Researcher: The target is a 3'-5' exonuclease domain-containing protein from commelinids: MATEIQGYYDDGTVVVSFDADHIDTTVTNFGSVVEWWLGETYRLHGRGGHIAGLDVEWRPARVPGPVVPPVAVLQICVDHRCLVFQILRADYVPDALSRFLADHRFTFVGVGIGDDVAKLGAGYGLWVASAVDLRELAADTLGRPVLRRAGLPALVWVVMGLQMQKPHHVRDAPALSDDQVKYACADAFASFEVGLRLYDGDY

The starting minibinder is: QRFNVFKAFADNAGDPRFQALEAEYLKLFEQLVDNEQKMKDFYASEKRDDPEIDKALSDEFDDIMKQFKQVVERNKQ

This is the structural model for those sequences.
């Protein structure tokens, strides 16, 4: 199964395919664009009980040391809309983002999401109110303790029956390449979709 | 229609053919988990840009996934 850039809207939105799904991807380092994206998310999903896929990227140190690198890219996927926020390069981090992450109406899901939440807290003072590790959710839902050690490709295979492209690292850069955008989107959307299917019993 | 192999194994728990397929599937799953951990360790390491190591881990992943698909196809028959 391939993840591909399918095209661009006039406003710069990137259409990323993940199997048969098309995800409208907003890539930005501007707080105002994040505010717009979140406003649209609340307009579309402002009634409670939603799943959001969450993933982060950071610039690993060349030499191991005591300083934890801050999150460079934050991805949030709700339904077929994905935000790719270059938070390290942002002009500002909007209060709307803080409120969204702290909103109990959204359950944020991802593999190892506890580490991601910790990094967001340490680097930006952001707090995620309701976070669920997909490994724990899958192991509990499917009754298979081995799933607590699974990475995202394994969970996508087990839950969706799809071979995800192998893991790629997305590094911080002044402008993200098309490859970096499509893989950042794919990770967040796959997290969203796996979480949704586990909660809905659609597996 | 989605196919979940763990559900198929549970539904057929008394059948020796499915017990053998389940054992094979879980062995492959352990290999996949090990491969995923190796990739994580590689990308965190000072050698993270080495294309030969990247390719070796990617080829291992692809081979494991190929074997998973073969197990699934036998289970459907």
């Amino acid at each position: 199964m391939a993840t591909e850039i399918q095209g661009y809207y006039d406003d710069g939105t990137v259409v990323v395919s993940f199997d048969a799904d098309h995800i409208d991807t907003t890539v930005t380092n501007f707080g105002s664009v994040v505010e717009w994206w979140l406003g649209e998310t609340y307009r579309l999903h402002g009634r409670g009980g939603h799943i959001a896929g969450l993933d982060v990227e950071w610039r690993p140190a060349r030499v191991p040391g005591p300083v934890v690198p801050p999150v460079a890219v934050l991805q949030i996927c709700v339904d077929h809309r994905c935000l790719v926020f270059q938070i390290l390069r942002a002009d500002y981090v909007p209060d709307a983002l803080s409120r969204f992450l702290a909103d109990h109406r959204f359950t944020f899901v991802g593999v190892g999401i506890g580490d991601d939440v910790a990094k967001l807290g340490a680097g930006y003072g952001l707090w995620v109110a309701s976070a669920v590790d997909l490994r724990e959710l899958a192991a509990d839902t499917l009754g298979r303790p081995v799933l607590r050690r699974a990475g995202l490709p394994a969970l996508v295979w087990v839950v969706m029956g799809l071979q995800m492209q192998k893991p790629h690292h997305v590094r911080d850069a002044p402008a993200l390449s098309d490859d970096q955008v499509k893989y950042a989107c794919a990770d967040a959307f796959a997290s969203f979709e796996v979480g949704l299917r586990l909660y809905d019993g659609d597996y | 229609q989605r196919f979940n192999v763990f559900k198929a194994f549970a539904d057929n728990a008394g059948d020796p053919r499915f017990q053998a397929l389940e054992a094979e599937y879980l062995k492959l799953f352990e290999q996949l988990v090990d491969n995923e951990q190796k990739m994580k360790d590689f990308y965190a390491s000072e050698k993270r840009d080495d294309p030969e190591i990247d390719k070796a881990l990617s080829d291992e992943f692809d081979d494991i996934m190929k074997q998973f698909k073969q197990v699934v196809e036998r289970n459907k028959q």

Modeller: All structures and binding outcomes here are computed predictions rather than measurements.

Researcher: Binder F68, in helix 3, packs against target W157. How would F68L change engagement?

Modeller: It greatly strengthens predicted engagement, and this design becomes the parent. Leucine still meets W157, while binder V33 gains contact with target A150 and binder D34 a salt bridge to target R149. The smaller side chain may let the helices settle closer.

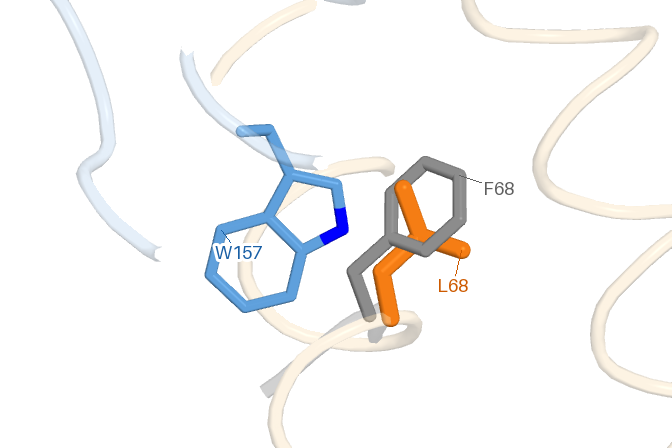
F68L beside target W157, with the old side chain gray, the new orange and the target blue. The close-ups each come from a single predicted structure, whose polar contacts are dashed; the text goes by what most predictions agree on, which may be fewer bonds.

Researcher: Nearby, binder M65 touches target W157 and Q163. Does M65F make a stronger partner than the parent?

Modeller: No, an equivalent one in the predictions, so the parent stays. Phenylalanine meets both residues, apparently adding little to methionine's packing.

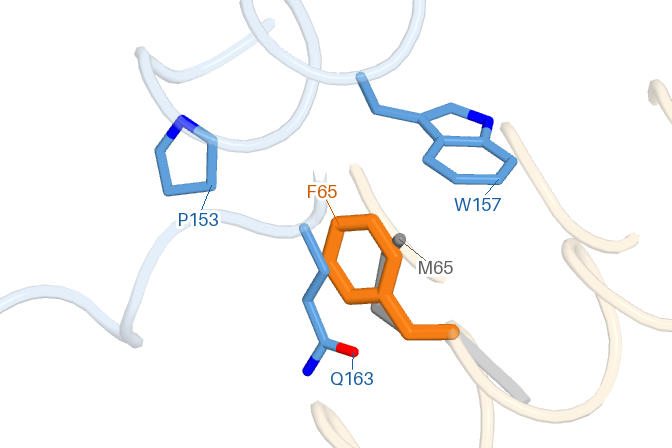
M65F with target P153, W157 and Q163.

Researcher: Binder L32, in helix 2, rests on target A154. Does L32H weaken binding?

Modeller: Yes, predicted binding is weaker. Histidine still reaches A154, but its polar ring probably suits that methyl group less well.

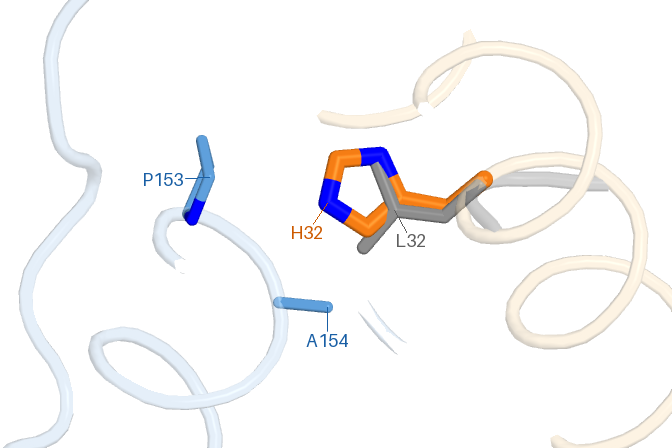
L32H with target P153 and A154.

Researcher: Should I expect M65L, again facing target W157 and Q163, to leave binding intact?

Modeller: Intact, as modelled, and methionine stays. Leucine keeps both contacts, though binder V72 loses W157. Position 65 seems to accept several hydrophobic shapes.

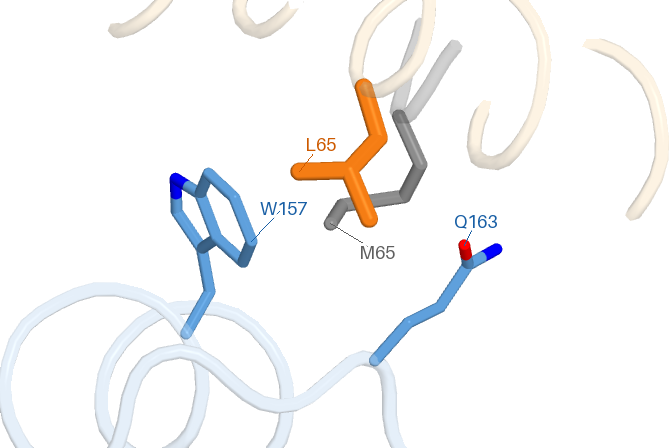
M65L with target W157 and Q163.

Researcher: Binder Y43, in helix 2, hydrogen-bonds to target K166 and touches H169. Is Y43E favourable?

Modeller: It is predicted to be neutral and is not kept. Glutamate retains H169 but loses the hydrogen bond, which therefore looks dispensable.

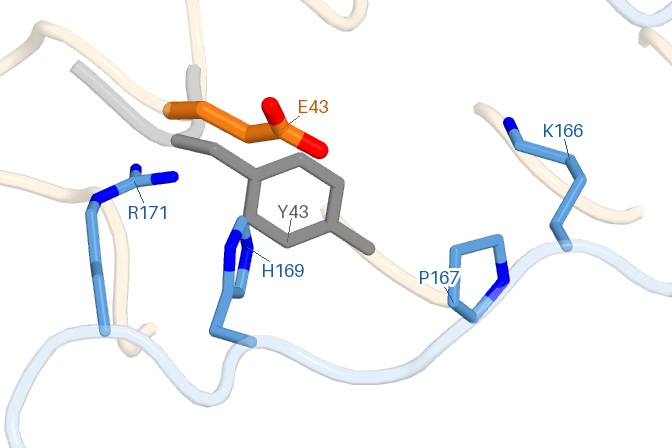
Y43E with target K166 and H169.

Researcher: Binder loop residue R2 pairs with target D202, near the like charge of R197. What does R2E/L32Y, which also replaces the leucine on target A154, do to the complex?

Modeller: It weakens the modelled complex. Glutamate only grazes target Y203. Tyrosine meets target A154 and W157 and bonds to P153's backbone, while binder L68 loses W157. Crowding by tyrosine is plausible, but neither mutation is isolated.

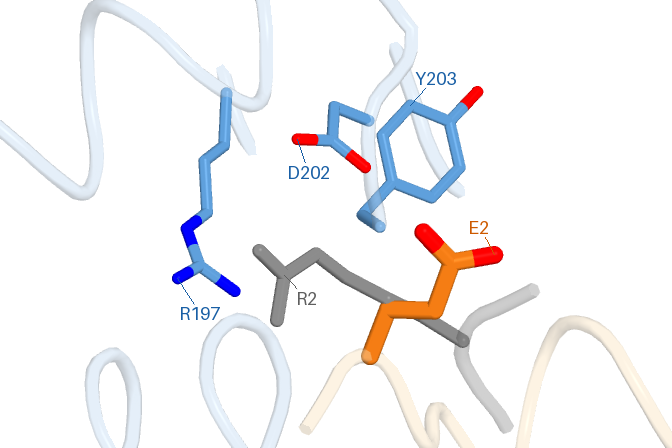
R2E with target R197, D202 and Y203.

Researcher: Binder E36, in helix 2, hydrogen-bonds to the target backbone at G151 and A154. How would E36N change engagement?

Modeller: Predicted engagement falls sharply. Asparagine touches target G151 and P153 but keeps only the A154 bond. Glutamate's reach and charge probably let it hold both backbone groups.

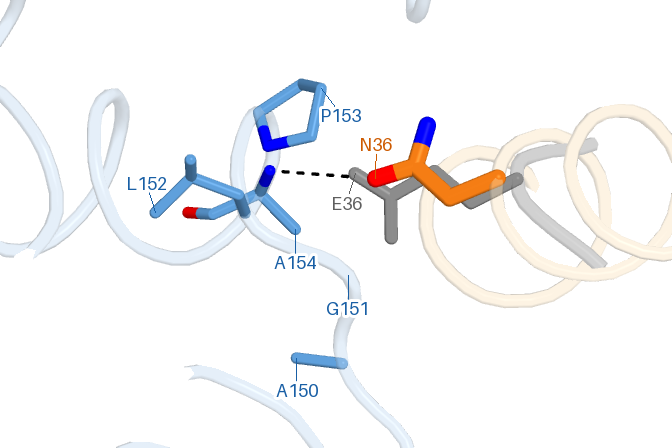
E36N with target G151, P153 and A154.

Researcher: Binder F6, in helix 1, lies against target R144, L147 and V158, and binder L68 against target W157. Does F6Y/L68F make a stronger partner?

Modeller: No, a far weaker one is predicted. Tyrosine loses L147, and phenylalanine keeps W157. Undoing the helpful F68L could explain the drop, so tyrosine's share is unclear.

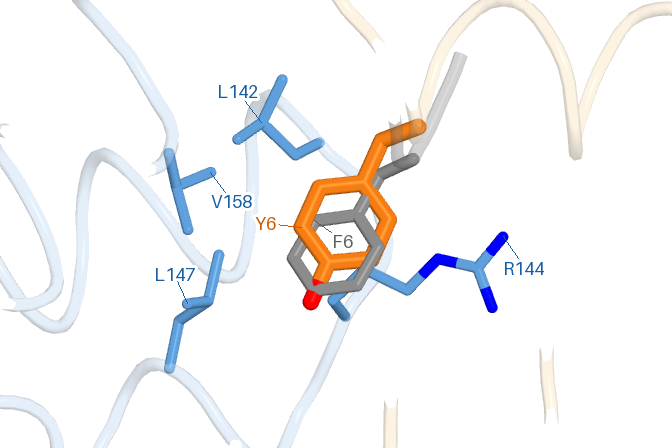
F6Y with target R144, L147 and V158.

Researcher: Binder V33, in helix 2, sits against target R149 and A150. Does V33K weaken binding?

Modeller: Yes, greatly, by prediction. No reliable bound arrangement emerges, so the new contacts are unknown. A long, positive side chain may be hard to fit beside R149.

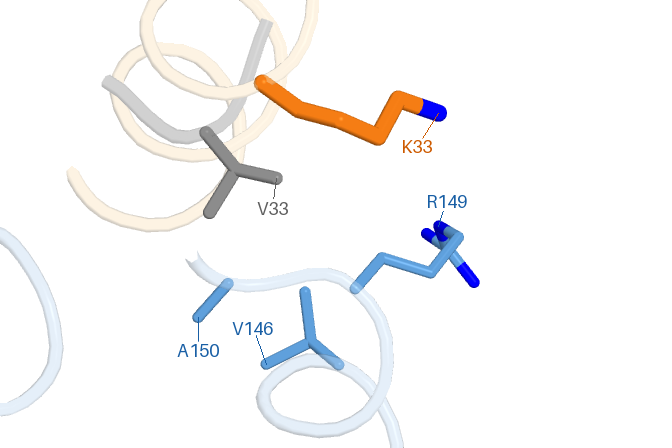
V33K with target V146, R149 and A150.

Researcher: Should R2Y, replacing the arginine beside target R197 and D202, leave binding intact?

Modeller: Predicted binding stays intact, and the parent stands. Tyrosine contacts target V159 and M160 and hydrogen-bonds to R197, perhaps offsetting the lost salt bridge.

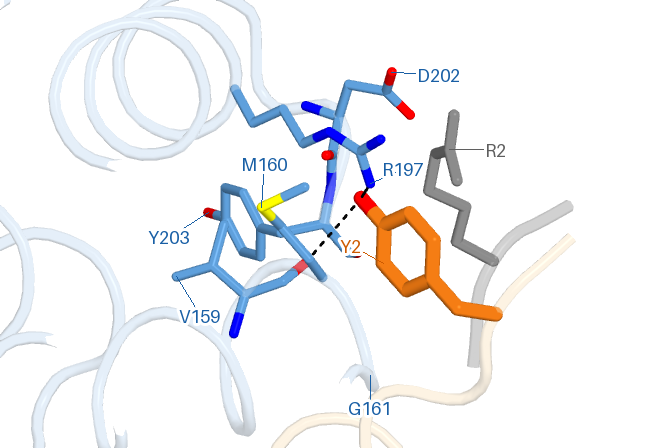
R2Y with target V159, M160, R197 and D202.

Researcher: Binder F6 touches target R144, L147 and V158, while binder F29, in helix 2, covers target V146, L147, A154 and V158. Is F6N/F29L favourable?

Modeller: Yes, the prediction is favourable, and this becomes the parent. Asparagine hydrogen-bonds to the target backbone at V158 and Y203, as binder N4 loses its V158 bond. Leucine keeps V146 and V158, and binder L26 reaches target R144. Backbone bonding or reduced bulk may help, but the credit cannot be divided.

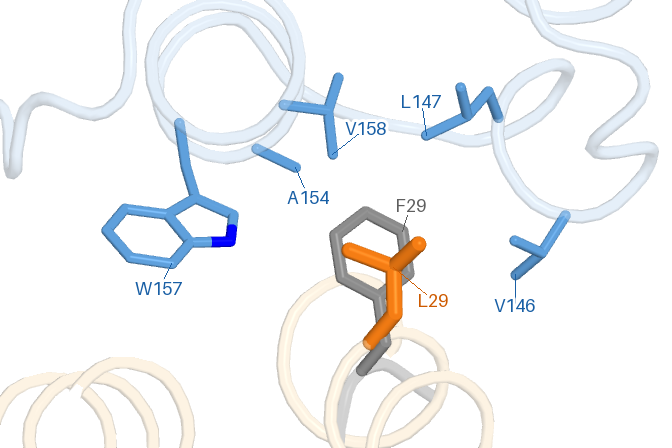
F29L with target V146, L147, A154 and V158.

Researcher: Binder Y25, in helix 2, packs against target W157 and hydrogen-bonds to it. What does Y25E do to the complex?

Modeller: It weakens the predicted complex. Glutamate leaves W157 for target R144, which loses its salt bridge to binder E22. The design seemingly just swaps one salt bridge for another while sacrificing aromatic contact.

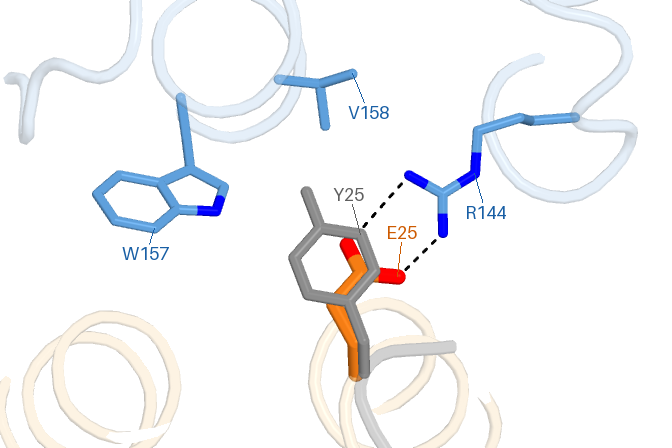
Y25E with target R144, W157 and V158.

Researcher: In a binder loop, E46 brushes target P64, and R48 lies near the similarly charged target R62. How would E46P/R48K change engagement?

Modeller: Computed engagement is unchanged, and neither is kept. Proline makes no steady contact and lysine only skims target R171, suggesting these positions contribute little.

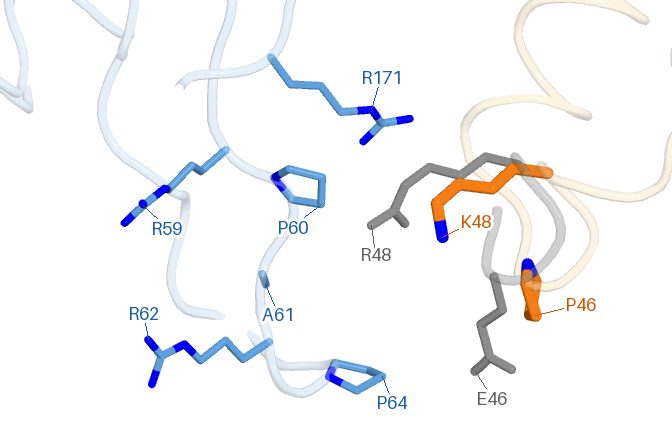
E46P/R48K with target R62, P64 and R171.

Researcher: Binder D34, in helix 2, forms a salt bridge with target R149. Does D34E make a stronger partner?

Modeller: No, an equivalent one is expected, so aspartate stays. Glutamate finds no lasting contact, which suggests the bridge is worth little.

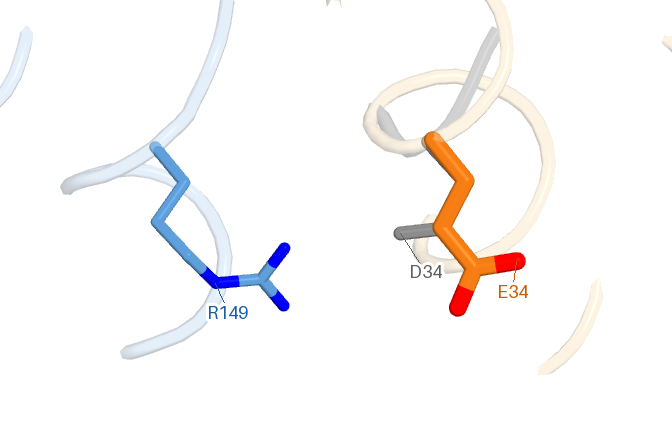
D34E with target R149.

Researcher: Binder V33 now nestles among target V146, R149 and A150. Does V33W weaken binding?

Modeller: Yes, modelled binding is far weaker. Tryptophan bonds to R149's backbone but loses V146, and binder E36 loses its bond to target A154. Like lysine, it is probably too large here.

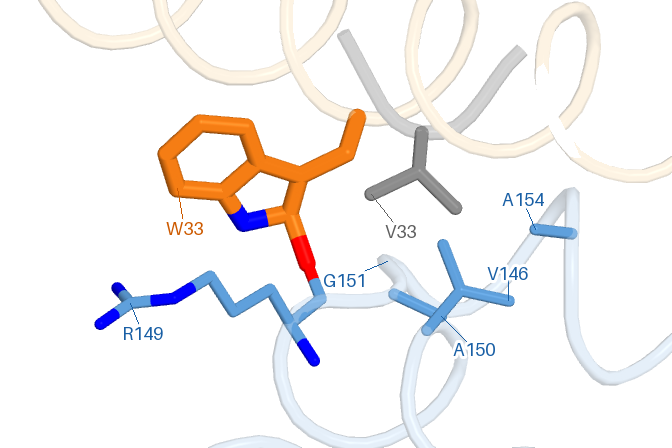
V33W with target V146, R149 and A150.

Researcher: Binder M39, in helix 2, grazes target K166, and binder D62, in helix 3, hydrogen-bonds to target Q163. Should M39F/D62L leave binding intact?

Modeller: Intact, by prediction, and the parent stays. Phenylalanine rests on target P167, while leucine scarcely reaches Q163. Added packing may balance the lost bond.

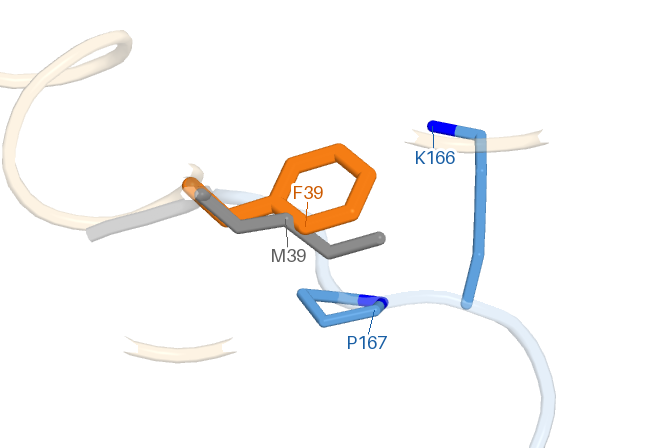
M39F with target K166 and P167.

Researcher: Binder N75, in helix 3, has no consistent target contact. Is N75M favourable?

Modeller: Yes, it is predicted to be favourable and joins the parent. Methionine has no steady contact either, so contacts don't explain the gain. It might stabilize the helix, which it generally suits better than asparagine.

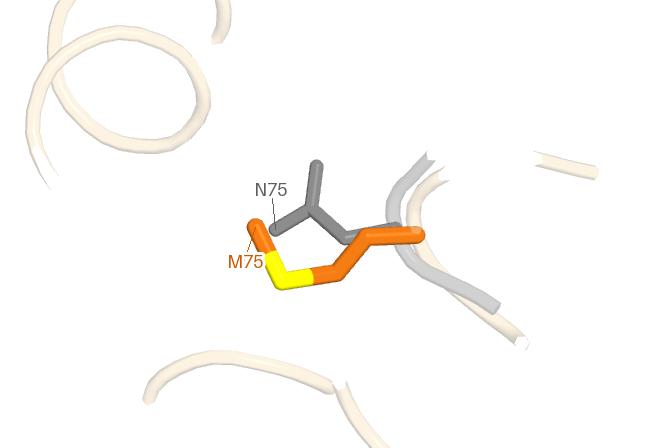
N75M, with no target residue close enough to draw.

Researcher: Binder K69, in helix 3, lies along target W157 and hydrogen-bonds to Q163. What does K69Y do to the complex?

Modeller: Nothing notable is predicted, so lysine stays. Tyrosine touches both residues and bonds to Q163's backbone, apparently doing a similar job.

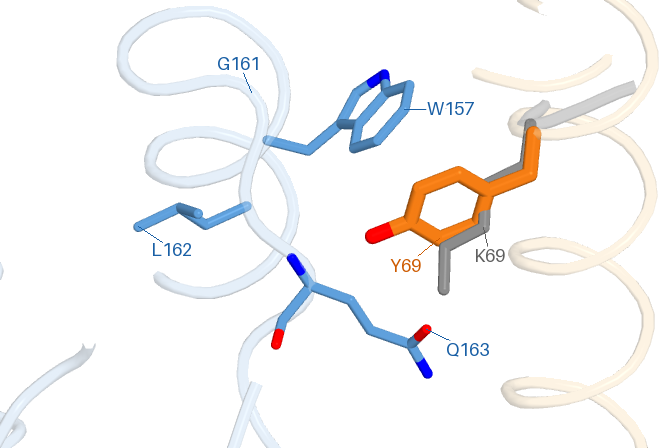
K69Y with target W157 and Q163.

Researcher: Which design ranks best overall?

Modeller: F6N/F29L/F68L/N75M, predicted to bind far better than the start, with a confidently modelled interface: QRFNVNKAFADNAGDPRFQALEAEYLKLLEQLVDNEQKMKDFYASEKRDDPEIDKALSDEFDDIMKQLKQVVERMKQ

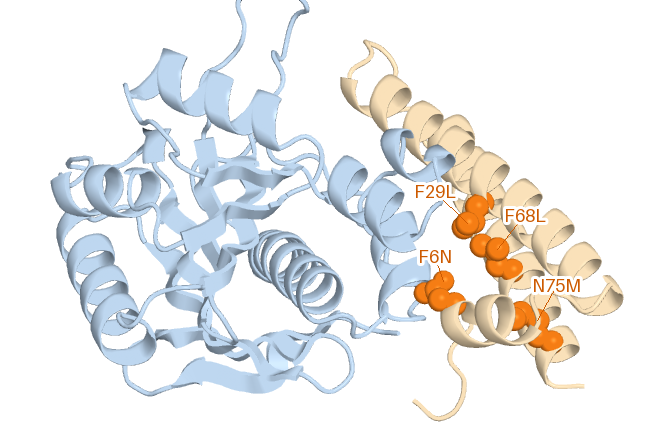
The final complex, with the target pale blue, the binder pale orange and the mutated side chains as orange spheres.

Researcher: What does this target want from a binder?

Modeller: The predictions favor compact hydrophobic side chains against the target surface from V146 to V158: binder V33 beside target R149 and A150, L32 on target A154, and L68 on target W157. They also favor well-placed hydrogen bonds, from binder E36 to the target backbone and binder Y25 to target W157. Binder N6 and L29 are favored as a pair, and M75 for unclear reasons.

Binder position 65 tolerates other hydrophobic residues, 69 accepts tyrosine, and the mutations at 34, 43, 46 and 48 matter little. The predictions argue against large or positive residues at 33, phenylalanine at 68, histidine and possibly tyrosine at 32, shortening E36 to asparagine, and trading Y25 for a charge.